Client: The target is a putative nickel-responsive regulator from unclassified Candidatus Aminicenantes: METVTRFSISVNSELLKKYDFLLKKIGYSNRSEAIRDLIRERLAQEEWQDSQKKVVAVLSLVYNHQTRELTEVLNRIQHRHVEAVIASMHIHLDEHNCLEVIILKGSASQVEKIAHELITTRNVKHGQLIKTTTGTDIP

The starting nanobody, numbered sequentially along its chain, is: QVQLQESGGGLVQAGGSLRLSCAASGSSIRILLAGWYRQAPGKQREFVAISALEVLWYAGSVKGRFTISRDNAKNTVYLQMNSLEPEDTAVYYCNVNERRKQYWGQGTQVTVSA

Consultant: Every structure and outcome here is a computed prediction, and none has been confirmed by experiment.

Client: What does A52I do in the binder's CDR2?

Consultant: Ala52 rests against the target's Val58. The mutant scores far below the starting design, which remains our reference. No reliable pose emerges, so I can only infer that this spot has too little room for a branched side chain.

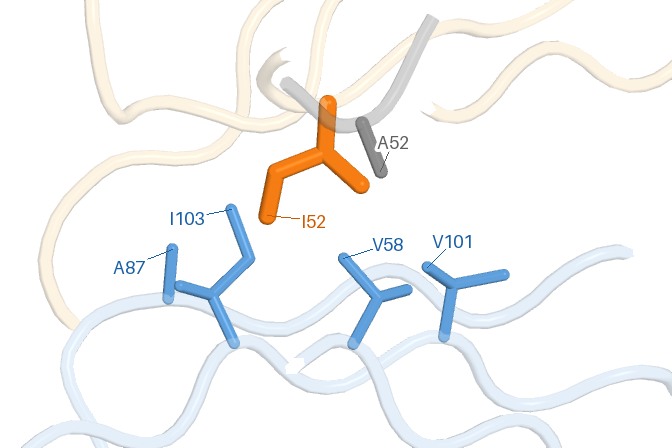
A52I laid onto the earlier pose, with the old side chain gray, the new one orange, and target residues Val58, Ala87, Val101 and Ile103 blue. Here and below, any dashes link polar atoms that lie close in one sampled model; only those that persist from model to model count as bonds in the text.

Client: What about W57L+N97Q?

Consultant: Trp57 in CDR2 covers the target's strand residues Val58, Ser60, Leu99 and Val101. Asn97 in CDR3 touches target Ala87 and hydrogen-bonds to the Ser88 backbone. With both replaced, the modelled interaction gets much weaker. The binder cannot be placed with confidence, and this pair alone cannot tell us which mutation is responsible.

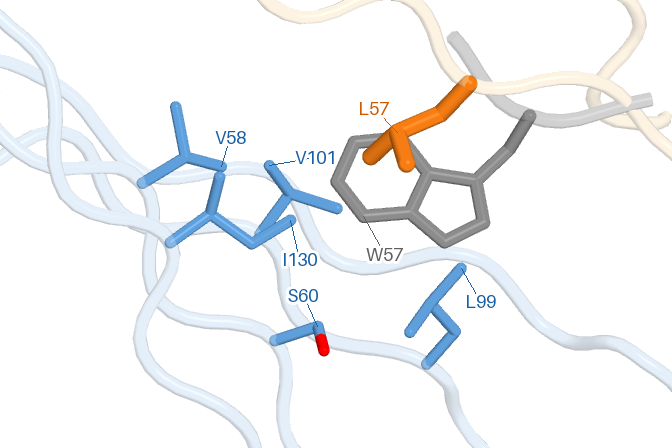
W57L with target residues Val58, Ser60, Leu99, Val101 and Ile130.

Client: And I50L?

Consultant: Ile50 in CDR2 lies against target Met89 and Ile91. This mutant scores level with the reference, so isoleucine stays. Leucine keeps both partners and reaches Val101, while binder Leu33 picks up target Ile103. Either hydrophobic shape seems to fit, and the added contacts bring no evident benefit.

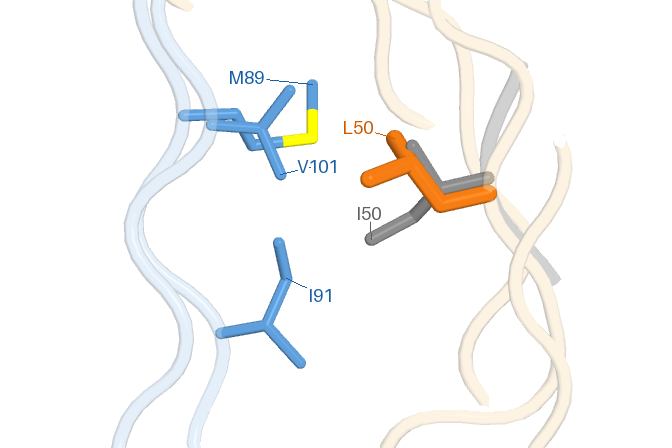
I50L beside target Met89, Ile91 and Val101.

Client: How does L53K fare?

Consultant: Leu53, also in CDR2, contacts target Val58 and Ile103. Lysine scores far below the reference and yields no trustworthy pose. The likely problem is the cost of burying a charge against those nonpolar side chains.

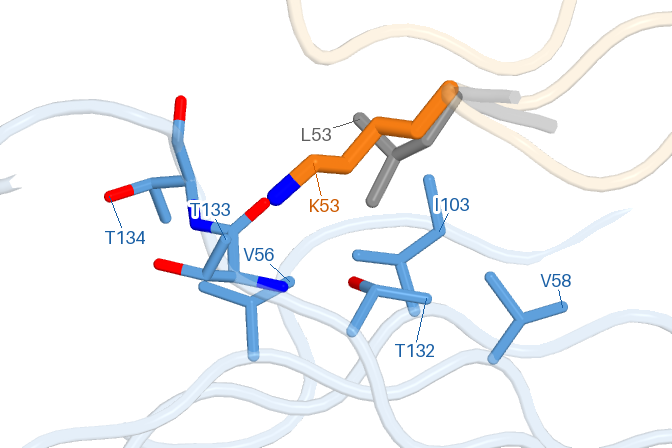
L53K laid onto the earlier pose, near target Val56, Val58, Ile103 and Thr132.

Client: What happens with N97S?

Consultant: Asn97 has its contact with target Ala87 and its bond to the Ser88 backbone. The modelled interaction gets stronger with serine, and this mutant becomes the reference. Ser97 keeps the hydrogen bond but gives up Ala87, and binder Leu33 gains target Val101. Perhaps a shorter polar side chain makes the same bond while letting its neighbours settle closer.

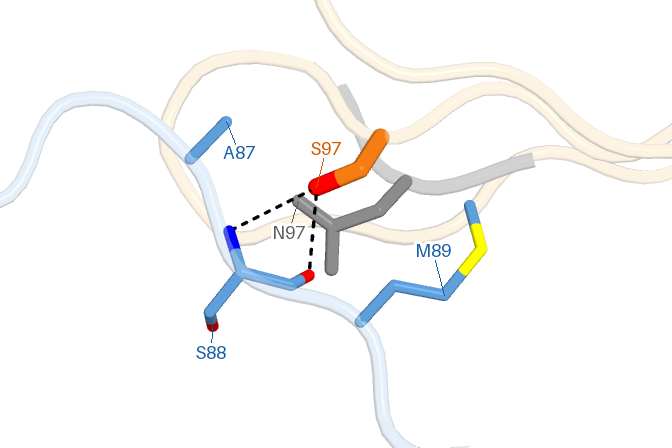
N97S alongside target Ala87, Ser88 and Met89.

Client: What does L53F change?

Consultant: Leu53 sits on target Val58 and Ile103. Phenylalanine scores below the reference and is not kept. The ring contacts Thr132 and Ile138 in a target loop region instead, which suggests it cannot fit where leucine does. Being hydrophobic is apparently not enough here.

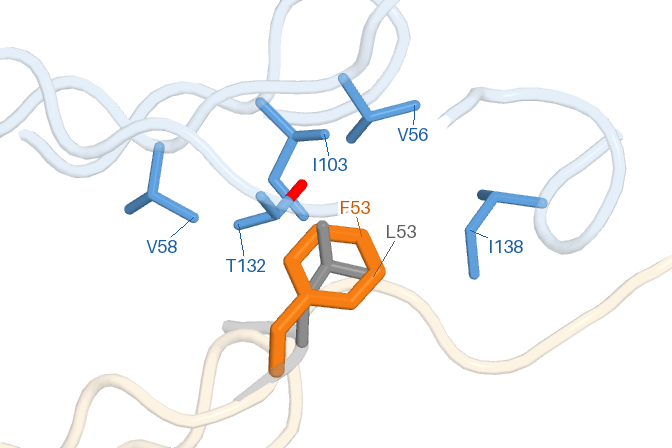
L53F among target Val56, Val58, Ile103, Thr132 and Ile138.

Client: And W57L by itself?

Consultant: Trp57 spans target Val58, Ser60, Leu99 and Val101. The modelled interaction gets far weaker, so tryptophan stays. Leucine only grazes Leu99 and Val101, and a new contact between binder Leu53 and target Val56 does not compensate. Leucine is probably too small to cover this patch, which could suffice to explain the earlier double mutant.

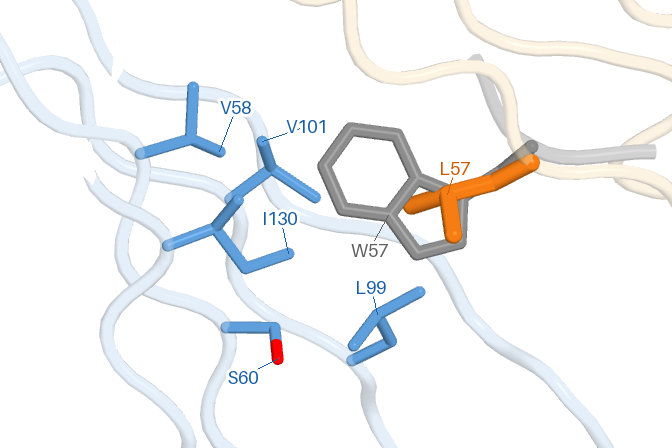
W57L facing target Val58, Ser60, Leu99, Val101 and Ile130.

Client: How about R100F in CDR3?

Consultant: In the reference, Arg100 leans on target Val85. The mutant scores above that design and replaces it. Phe100 retains Val85 and adds the helix residues Gln78, His79 and Val82. Binder Arg99 gains hydrogen bonds to the backbone of target Val82 and Val85, and binder Ala52 reaches target Ile103. The ring plausibly fills a site beside the helix and steadies CDR3.

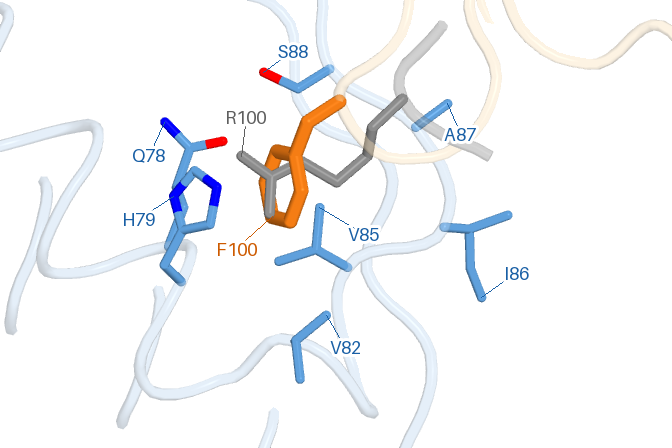
R100F with target Gln78, His79, Val82, Val85 and Ser88.

Client: What comes of W57F?

Consultant: In this reference, Trp57 touches target Val58, Leu99 and Val101. The modelled interaction is essentially unchanged, and tryptophan is retained. Phe57 contacts Ser60, Leu99 and Val101, while binder Phe100 loses target Val82. Set beside the leucine result, this suggests that a broad aromatic face matters more than tryptophan specifically.

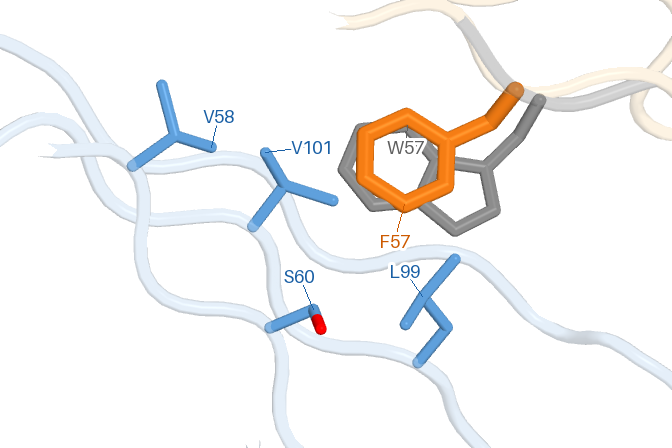
W57F against target Val58, Ser60, Leu99 and Val101.

Client: What about L33M+N95V?

Consultant: Leu33 in CDR1 contacts target Ala87, Ser88, Met89 and Val101, while Asn95 in CDR3 only brushes Met89. Together the mutations score above the reference, and both carry forward. Met33 keeps leucine's partners and extends to Ile102 and Ile103, Val95 settles against Met89, and binder Phe100 adds target Ser88. Methionine's flexible reach and valine's nonpolar surface may both suit these largely hydrophobic strands, but neither is tested alone.

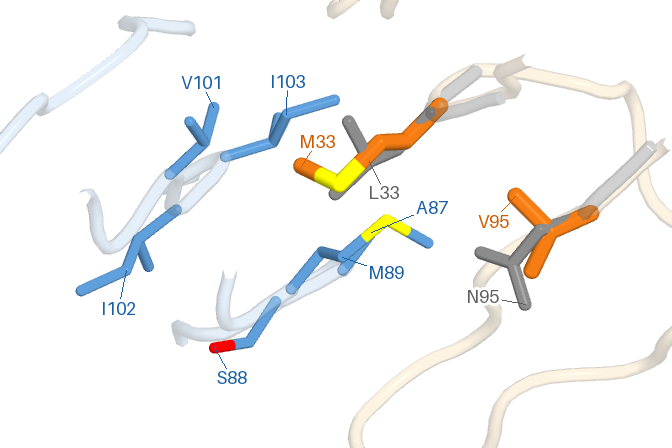
L33M+N95V with target Ala87, Ser88, Met89, Val101, Ile102 and Ile103.

Client: And R30I?

Consultant: Arg30 in CDR1 hydrogen-bonds to the backbone of target Asp137. The mutant scores about the same as the reference, which keeps arginine. Ile30 makes no lasting contact with the target, so that bond seems to contribute little, perhaps because water can replace it.

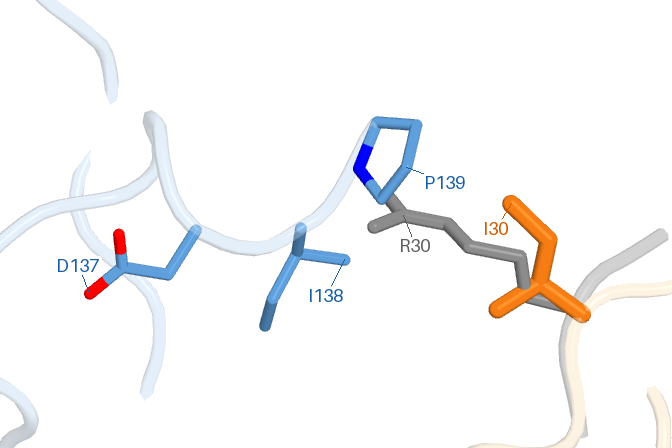
R30I near target Asp137, Ile138 and Pro139.

Client: What does E98Q do?

Consultant: Glu98 in CDR3 makes only glancing contact with target Ile86. The modelled interaction holds steady, and glutamate stays. Glutamine touches Ile86 just as lightly, so the charge here appears unimportant to the interface.

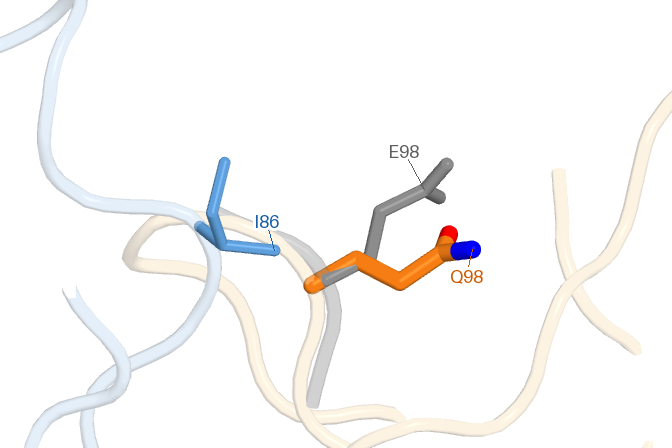
E98Q beside target Ile86, with the earlier binder laid onto the new pose.

Client: How does W57L+F100G turn out?

Consultant: Trp57 covers target Val58, Ser60, Leu99 and Val101, and Phe100 meets target Gln78, His79, Val82, Val85 and Ser88. This mutant scores far below the reference and is dropped. Leu57 hardly reaches Leu99 and Val101, Gly100 has no stable contact, and binder Arg99 loses its bonds to the backbone of target Val82, Val85 and Ile86. Glycine may loosen CDR3, but W57L is already very costly alone, so glycine's share is uncertain.

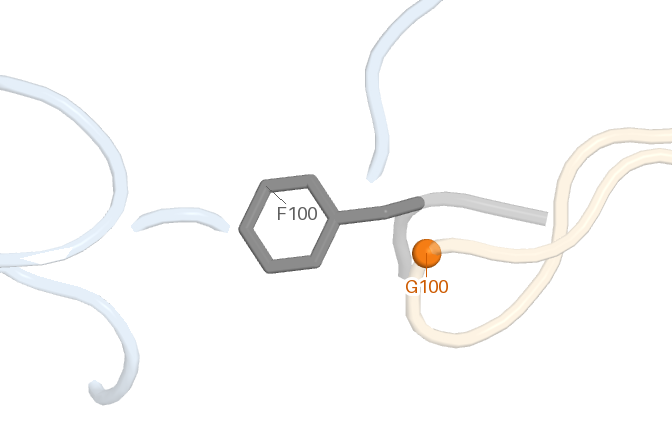
F100G, with the earlier binder laid onto the new pose.

Client: What happens with V55T?

Consultant: Val55 in CDR2 touches target Val58 and Ile130. Threonine scores on a par with the reference and is not adopted. It keeps Ile130 and loses Val58. Its similar branched shape probably suffices despite the added hydroxyl.

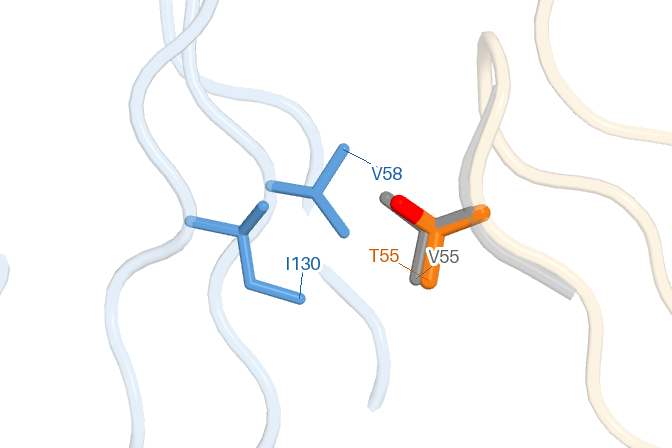
V55T next to target Val58 and Ile130.

Client: And F100Q?

Consultant: Phe100 lies against target Gln78, His79, Val82, Val85 and Ser88. With glutamine the modelled interaction gets weaker, so phenylalanine stays. Gln100 only skims Gln78, Val85 and Ser88, and binder Arg99 loses its bond to the target's Val85 backbone. As with arginine, a flexible polar chain seems to fill this site less well than a ring.

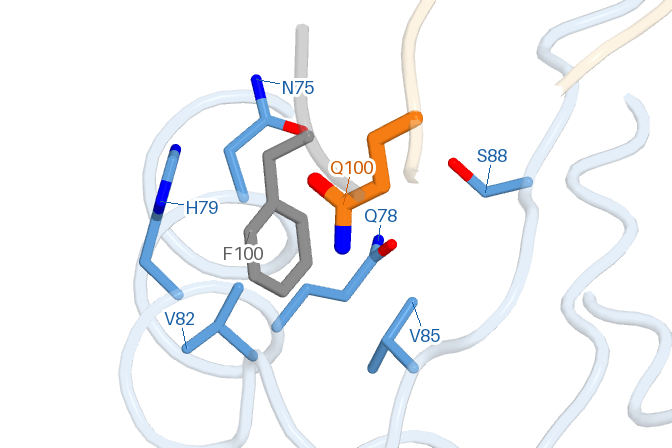
F100Q among target Asn75, Gln78, His79, Val82, Val85 and Ser88.

Client: Which design comes out best overall?

Consultant: The one carrying L33M+N95V+N97S+R100F. It scores far above the start, and its interface is predicted with confidence. Its sequence is: QVQLQESGGGLVQAGGSLRLSCAASGSSIRILMAGWYRQAPGKQREFVAISALEVLWYAGSVKGRFTISRDNAKNTVYLQMNSLEPEDTAVYYCVVSERFKQYWGQGTQVTVSA

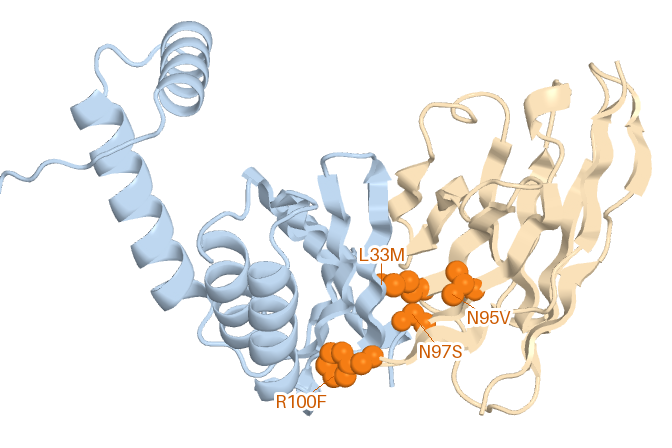
The final complex, with the target pale blue, the binder pale orange, and side chains that differ from the start as orange spheres.

Client: So what does this target want from a binder?

Consultant: The predictions favor well-fitted nonpolar side chains over its strands, supported by hydrogen bonds to its backbone. On the binder, that means tryptophan or phenylalanine at 57, over target Leu99 and Val101, and phenylalanine at 100, beside the target's helix. Near target Val58 and Ile103, they favor a small alanine at 52 and leucine at 53. Binder Met33 and Val95 are favored as a pair around target Met89.

For the polar contacts, they favor a short serine at 97, bonded to the target's Ser88 backbone. Binder Arg99 also bonds to the target's backbone, and framework Phe47 covers target Ile91 and Leu93, though no mutant tests either. Binder positions 30, 50, 55 and 98 tolerate the replacements tried.

The predictions argue against isoleucine's bulk at 52, lysine or phenylalanine at 53, leucine at 57, and trading the ring at 100 for a flexible polar chain.